# Shaping a minibinder against PemK

An arginine stands midway along a helix near the C-terminus of PemK, a bacterial growth inhibitor. Its side chain offers a partner both a hydrocarbon stem to pack against and a charged tip to pair with. An 89-residue minibinder lays its β-strands against this helix and the short tail beyond it.

Target sequence: MKRGDIVIVAMRGDYGKPRPALVVQSDLFEQHPSVTVAPITSDVRSELPLFRLDLPPSETNGVHRPSQVMIDKLVTVPRHKISSTVGHVNDTDMVRVTRALMVWLGVA

Starting binder: NKRRRFRMFATVIYFRGYRYRAFVVSQGDAIFVILVVYVDGKKLAFFFLLKDGKLIEASSLRGEEVTEEVYEVYRIALKRFRRWVREND

Folding the sequences together gives this model.
């Protein structure tokens, strides 16, 4: 499991379906018992604020519907809540994710 | 795994009386440059996306014009990033 992987996560409020999420945690912390992710939603919005990024479906990312990464909804979960890795985000989209994180967190 | 190699670089550029904070993020052959400057107390930010060494996108936080001055600062930031990569490789 590495930064940029798209994983399936069992979120709190467990009557809901498992959800796709993007791993945004640094690989330096691979040994940490938890992982920080950005949830992915298929409830896409036409306005694209800086904290939402389009994620079109592709073979490499494992997403089947037009989706968006929600940088404003970061969540840290125990690793056992992750059931599988379904793909990864390409390099161009990962730099867009990194830019969005820097703006959201006030670094830039 | 050079295809997924991630780098982040920050520098400060003083240009024509303004202090620009520059952030350069790279993943493989994709590069994003962020420039932040305060002009008359207002925060401005400019964004540049490169793929395969080509600038493919230039924009700003609130739709401000990307002027020649801003492009010059972007070039300085990118040059400093490339030097830093060579020196730390």
């Amino acid at each position: 499991m590495k930064r940029g992987d798209i994983v399936i996560v069992a979120m709190r409020g467990d009557y809901g379906k498992p959800r796709p999420a993007l791993v945004v945690q640094s690989d330096l912390f691979e040994q940490h018992p938890s992982v920080t992710v950005a949830p992915i939603t298929s409830d896409v919005r036409s306005e694209l604020p800086l904290f939402r990024l389009d994620l079109p479906p592709s073979e490499t990312n494992g997403v089947h519907r037009p989706s968006q990464v929600m940088i404003d909804k970061l969540v840290t979960v125990p690793r056992h809540k992750i059931s599988s890795t379904v793909g990864h985000v390409n390099d161009t989209d990962m730099v867009r994710v990194t830019r969005a994180l820097m703006v959201w967190l006030g670094v830039a | 795994n050079k295809r997924r190699r991630f780098r982040m670089f920050a520098t400060v550029i003083y240009f024509r009386g303004y202090r620009y904070r520059a952030f350069v993020v790279s993943q493989g052959d994709a590069i994003f440059v962020i420039l932040v400057v305060y002009v008359d107390g207002k925060k401005l930010a400019f964004f540049f996306l490169l793929k395969d060494g080509k600038l493919i996108e230039a924009s700003s936080l609130r739709g401000e014009e990307v002027t020649e001055e801003v492009y010059e600062v972007y070039r300085i930031a990118l040059k400093r990033f490339r030097r830093w990569v060579r020196e730390n490789d």

Every structure and outcome here comes from computational prediction, and none from an assay. Each step makes an edit to the working design, the best-ranked sequence so far.

## 1. Q27W

Binder Gln27, on strand 2, rests against target Asp91. With tryptophan in its place, the design ranks lower and the edit is dropped. The variant has no reliably predicted pose, so its contacts are unknown, but the indole may be too bulky here.

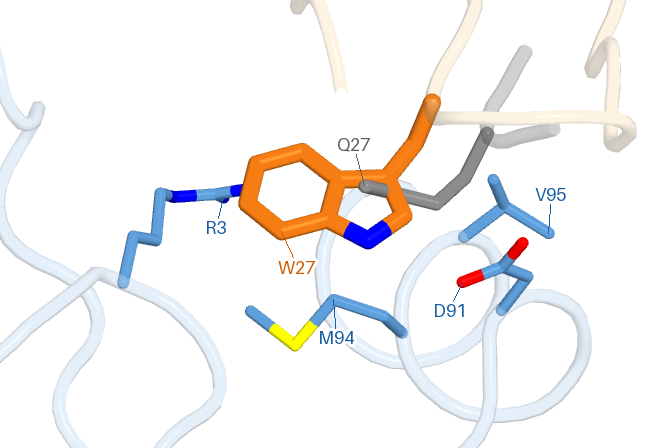
Q27W near target Arg3, Asp91, Met94 and Val95, with the old side chain gray, the new one orange and target residues blue. In every panel, a dashed line is a polar contact in that particular model; the text follows the consensus of the predictions, so the two can differ.

## 2. G28N

Gly28, in a binder loop, only grazes target Asp91. Asparagine leaves the ranking about level and is not kept. It packs against Asp91 and forms a hydrogen bond with it, which may merely replace bonds that both groups would make with water.

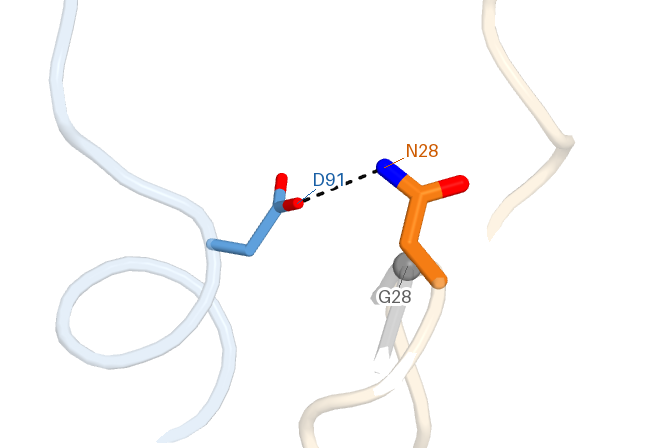
G28N beside target Asp91.

## 3. I34D

Ile34, on binder strand 3, lies against target Arg99, Met102 and Ala108. The aspartate variant ranks about the same, and isoleucine stays. Asp34 just brushes Ala108, and binder Phe23 loses its own contact with that residue. The contacts do not explain why these losses cost so little.

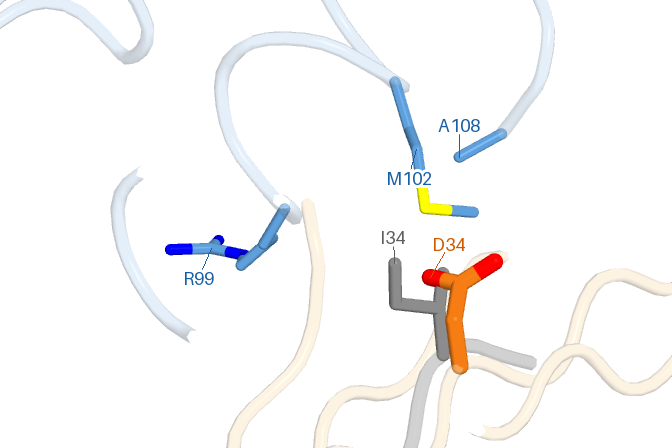
I34D with target Arg99, Met102 and Ala108.

## 4. F23S

On binder strand 2, Phe23 covers target Met102, Val107 and Ala108. Serine comes out behind in the prediction and is discarded. No dependable pose emerges, but a small hydroxyl side chain is probably a poor substitute for a ring on this nonpolar patch.

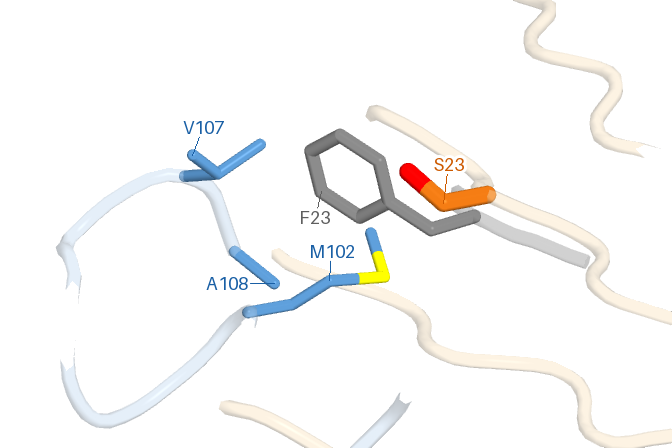
F23S with target Met102, Val107 and Ala108.

## 5. F6Y

Phe6, on binder strand 1, leans on target Thr98. Adding a hydroxyl to make tyrosine scarcely changes the ranking, so the starting sequence remains the working design. Tyr6 makes only glancing contact with target Arg3 and Thr98, and its hydroxyl seems to find no useful partner.

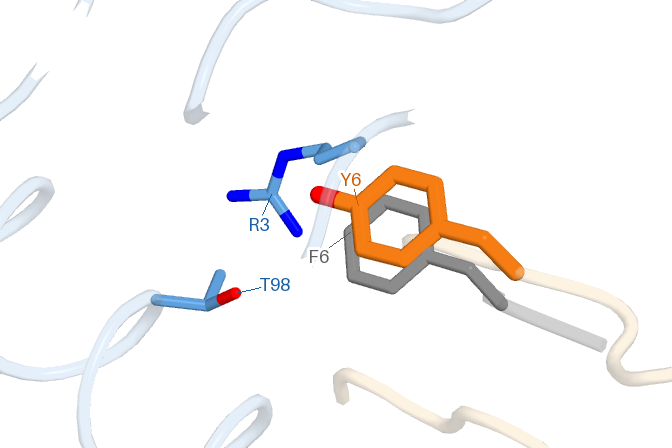
F6Y near target Arg3 and Thr98.

## 6. V25N

Binder Val25, on strand 2, also meets target Thr98. With asparagine there, the variant ranks far higher and becomes the working design. Asn25 keeps the Thr98 contact and extends to target Val95. Reaching a little farther than valine may help seat the strand on the helix, although so modest a change in contacts does not account for so large a gain.

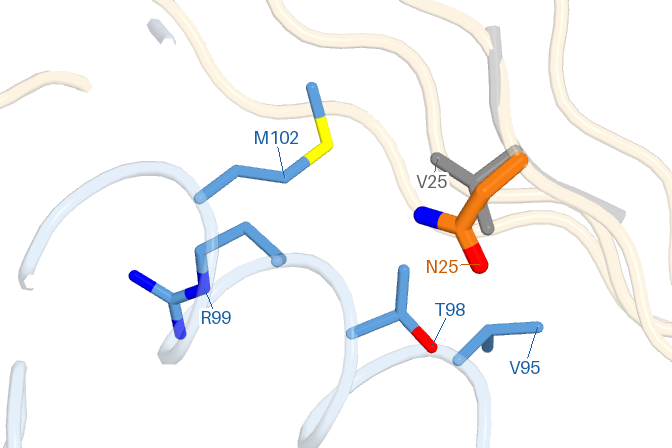
V25N facing target Val95, Thr98, Arg99 and Met102.

## 7. K43L

Lys43, on binder strand 4, donates a hydrogen bond to the backbone of Ala108, the target's last residue. Leucine comes out far behind, and lysine is retained. Leu43 has no lasting target contact, and a new hydrogen bond from binder Gln27 to target Asp91 does not compensate. The lysine's amino group probably anchors the target's tail, which a hydrocarbon side chain cannot do in the same way.

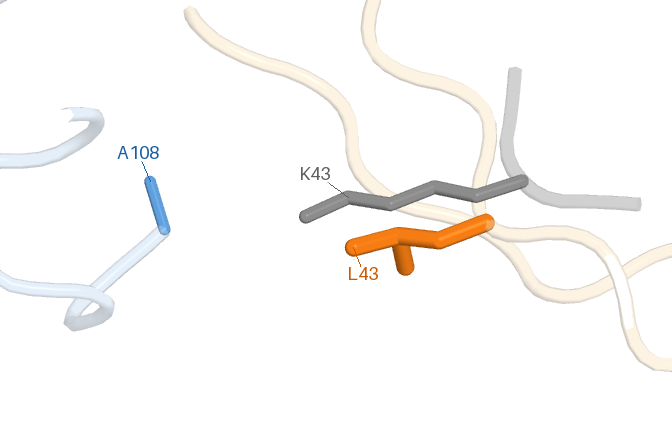
K43L near target Ala108.

## 8. E65K

Glu65 sits in a binder loop without any persistent contact with PemK. Reversing its charge with lysine gives about the same rank, and the edit is set aside. Lys65 is equally unengaged, which suggests that charge at this position matters little to the interface.

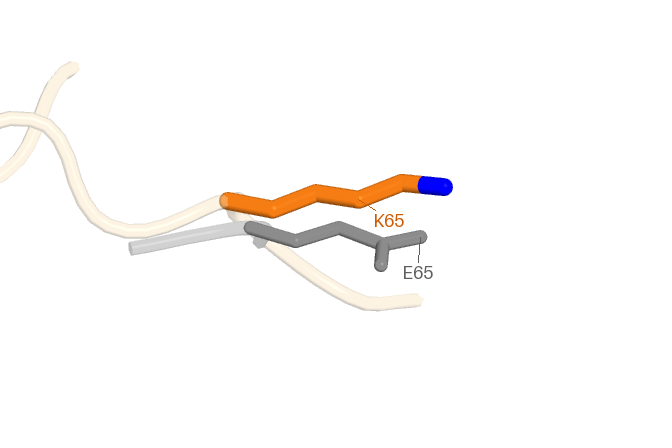
E65K, with no target residue close enough to be drawn.

## 9. G28Y

Binder Gly28, still in faint contact with target Asp91, now becomes tyrosine. The variant ranks far lower, so glycine stays. The prediction cannot place this binder with confidence. Since asparagine was tolerated here, though before V25N, the ring's bulk is a likelier cause than the loss of glycine's flexibility.

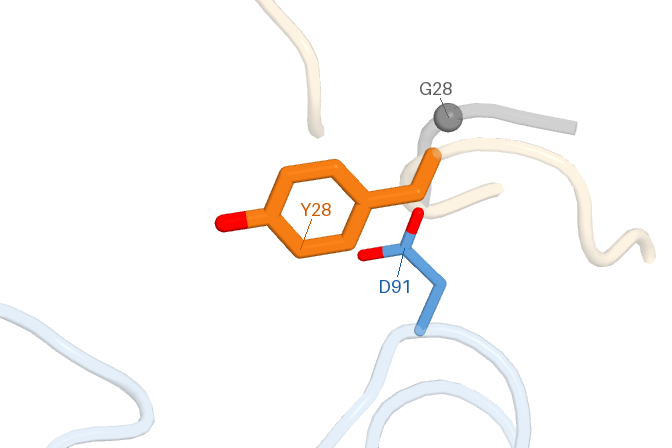
G28Y near target Asp91, with the variant laid onto the earlier design's pose.

## 10. F32G

Phe32, on binder strand 3, spreads over target Val95, Arg96 and Arg99. Glycine, which removes the side chain entirely, comes out ahead, and the working design becomes V25N+F32G.

Gly32 hardly reaches Val95, but its neighbours rearrange. Binder Leu49 shifts from target Thr92 to Val95 and Arg96, binder Ala30 trades Val95 for Thr92, and binder Asn25 lets go of Val95. Removing the ring may allow the sheet to settle more comfortably on the helix, with Leu49 covering part of the vacated surface.

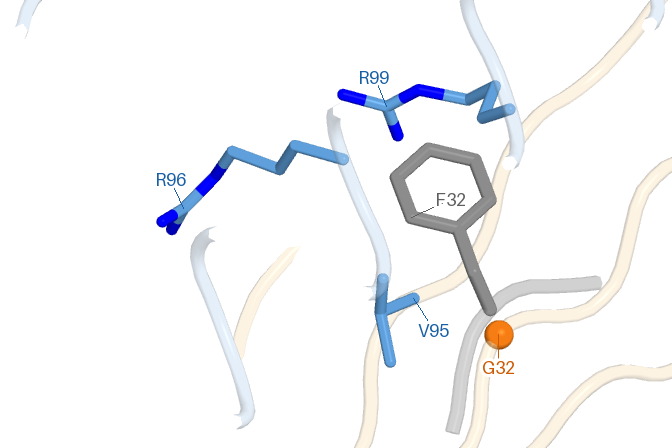
F32G opposite target Val95, Arg96 and Arg99.

## 11. N25I

Binder Asn25 now touches only target Thr98. Isoleucine ranks about level with it and is not adopted. Ile25 packs against target Val95, Thr98, Arg99 and Met102, and the backbone of binder Asp29 gains a hydrogen bond to target Asp91. Meanwhile binder Ile34 loses target Ala108, and binder Phe47 exchanges target Val103 for Val95. The gains and losses may cancel, and the amide at position 25 appears dispensable in this background.

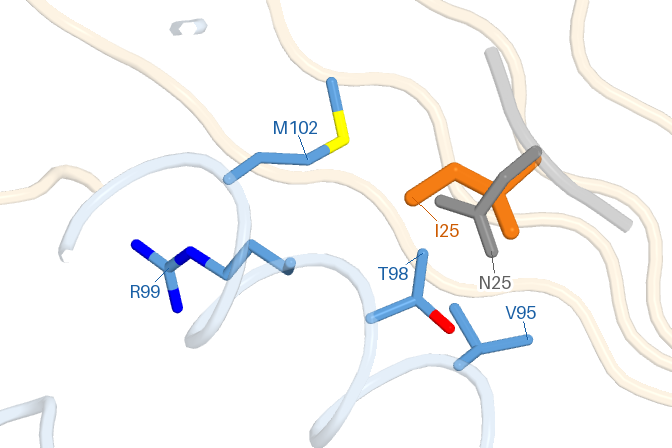
N25I facing target Val95, Thr98, Arg99 and Met102.

## 12. F47G

In the working design, Phe47 of strand 4 lies across target Arg99 and Val103. Cutting it back to glycine puts the variant far behind, and the ring is kept. Gly47 only skims Arg99, although the backbone of binder Phe48 picks up a hydrogen bond to that arginine. The bond apparently cannot replace a broad aromatic surface against the helix.

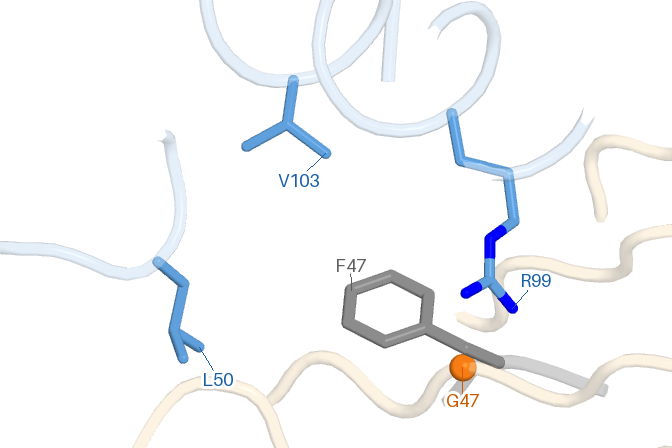
F47G with target Leu50, Arg99 and Val103.

## 13. F47P

Proline next replaces the same binder phenylalanine over target Arg99 and Val103. This design ranks lower and is not carried forward. Pro47 still meets Arg99, and new contacts include hydrogen bonds from the binder's Phe48 backbone to Arg99 and from its Gln27 to target Asp91. However, Pro47 misses Val103, and binder Phe6, Gln27 and Ile34 lose target Arg3, Met94 and Met102, respectively. Proline probably covers too little surface and may also distort the strand.

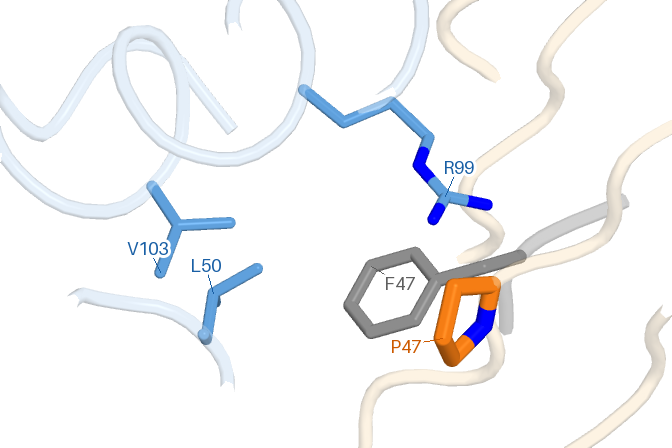
F47P with target Leu50, Arg99 and Val103.

## 14. N25L

Leucine takes the place of binder Asn25, against target Thr98. The prediction is essentially a tie, and asparagine remains. Leu25 reaches target Thr98, Arg99 and Met102, while binder Phe6 loses target Arg3, binder Ile34 loses target Ala108, and binder Phe47 swaps target Val103 for Val95. Asparagine, isoleucine and leucine all extend farther than valine, so length may matter more here than polarity.

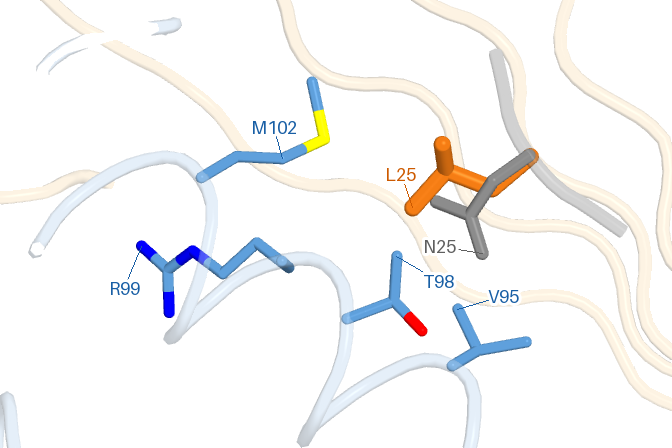
N25L facing target Val95, Thr98, Arg99 and Met102.

## 15. R4L

Arg4, in the binder's N-terminal loop, rests on His88 in a target strand. The leucine variant comes out behind and is dropped. Leu4 finds no steady partner, and binder Phe47 again moves from target Val103 to Val95. That shift also occurs in variants that rank level, so losing His88 is the more likely cause.

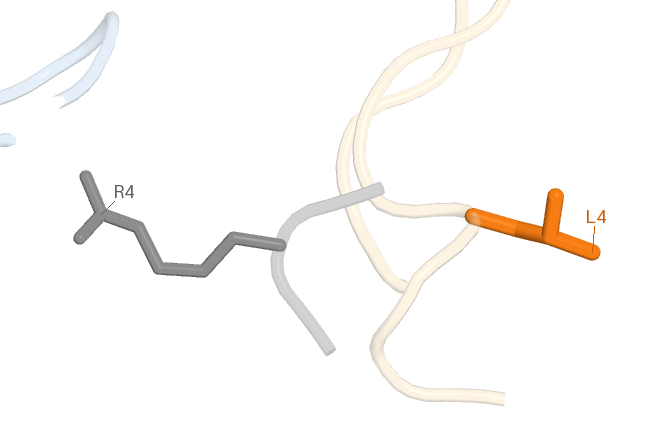
R4L, with the old binder laid onto the new pose and no target residue close enough to be drawn.

## 16. Q27K

Binder Gln27 at this stage contacts target Asp91 and Met94. Lysine ranks lower, leaving the working design unchanged. Lys27 preserves both contacts and adds a salt bridge to Asp91, so the contacts do not explain the decline. One possibility is that drawing the charged groups out of water costs more than their pairing returns.

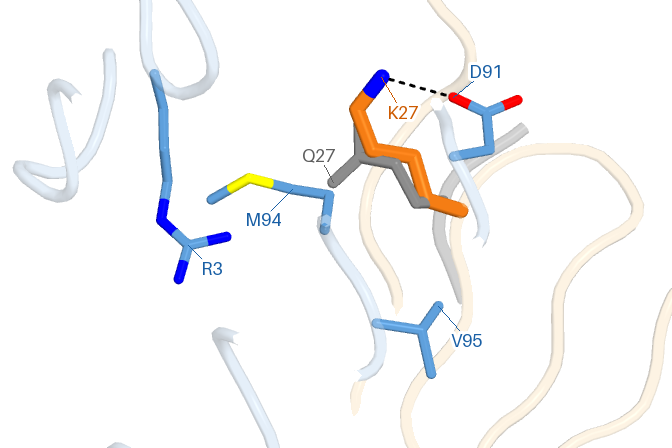
Q27K near target Arg3, Asp91, Met94 and Val95.

## 17. R4V

Binder Arg4, the partner of target His88, is changed to valine. The design falls behind in the prediction, and arginine stays. Val4 misses His88 and only brushes target Asp91. Like leucine, it seems to lack the reach, or perhaps the flat charged tip, that lets arginine lie against the histidine.

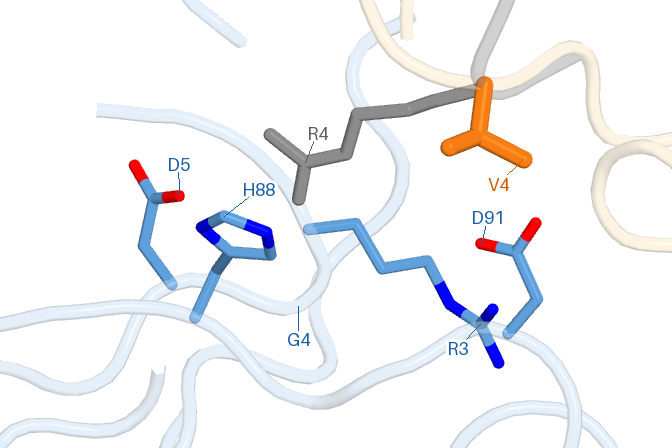
R4V with target Arg3, Gly4, Asp5, His88 and Asp91.

## 18. A10S

Ala10, on binder strand 1, has no regular contact with the target. Serine makes no appreciable difference to the rank and is not retained. It too stays clear of PemK. Elsewhere, binder Phe47 gives up target Val103 for Val95 and Arg96, and binder Leu61 meets target Arg99, apparently an equally acceptable arrangement.

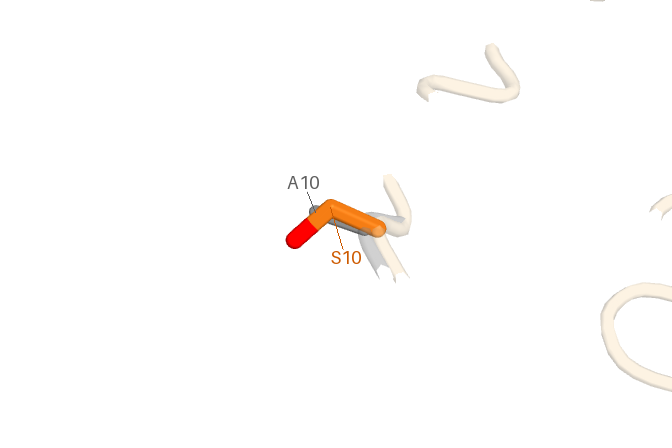
A10S, with no target residue near enough to be shown.

## 19. E57G

Glu57, on binder strand 5, forms salt bridges with target Arg96 and Arg99. With glycine there, the design ranks lower, and glutamate is kept. Gly57 has no sustained contact with the target. The lost charge pairing is the likely reason, though glycine may also loosen the strand.

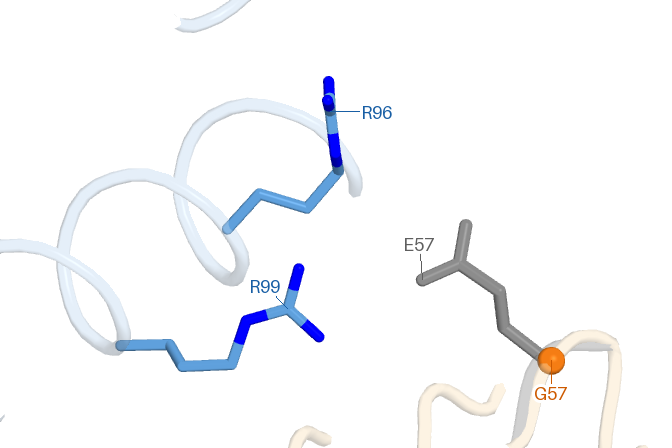
E57G opposite target Arg96 and Arg99.

## The resulting design

The best design overall is V25N+F32G, which ranks far higher than the start and has a confidently predicted interface.

Final binder: NKRRRFRMFATVIYFRGYRYRAFVNSQGDAIGVILVVYVDGKKLAFFFLLKDGKLIEASSLRGEEVTEEVYEVYRIALKRFRRWVREND

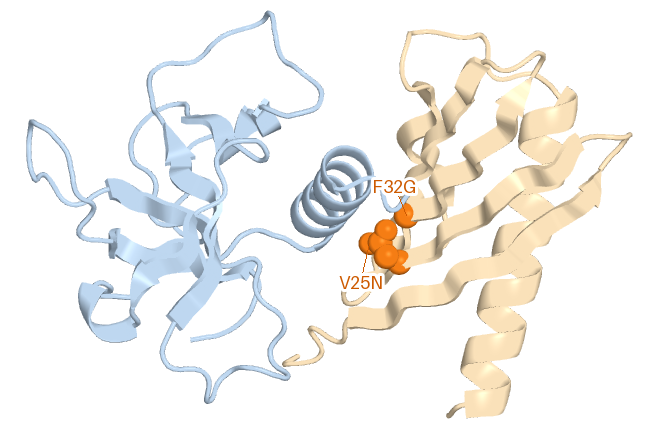
The whole final complex, with the target pale blue, the binder pale orange and the side chains that differ from the start as orange spheres.

## What PemK wants from a binder

The predictions favor a sheet that covers the target helix from Asp91 to Val103, with aromatic rings in particular places. Binder Phe47 lies over target Arg99 and Val103, and binder Phe23 covers target Met102, Val107 and Ala108. At binder position 32, by contrast, glycine is preferred to phenylalanine. At position 25, asparagine ranks far above valine, and isoleucine or leucine serves about as well as asparagine once Gly32 is present.

Around this core, the predictions favor charged side chains with specific partners: binder Lys43 for the backbone of target Ala108, binder Glu57 for target Arg96 and Arg99, and binder Arg4 for target His88.

The binder edits to avoid, by the same predictions, are those that remove these charged groups or the rings at 23 and 47, along with tryptophan or lysine at 27 and tyrosine at 28. Added contacts alone are a poor guide to predicted affinity, since neither a hydrogen bond from binder Asn28 nor a salt bridge from binder Lys27 to target Asp91 lifts the ranking.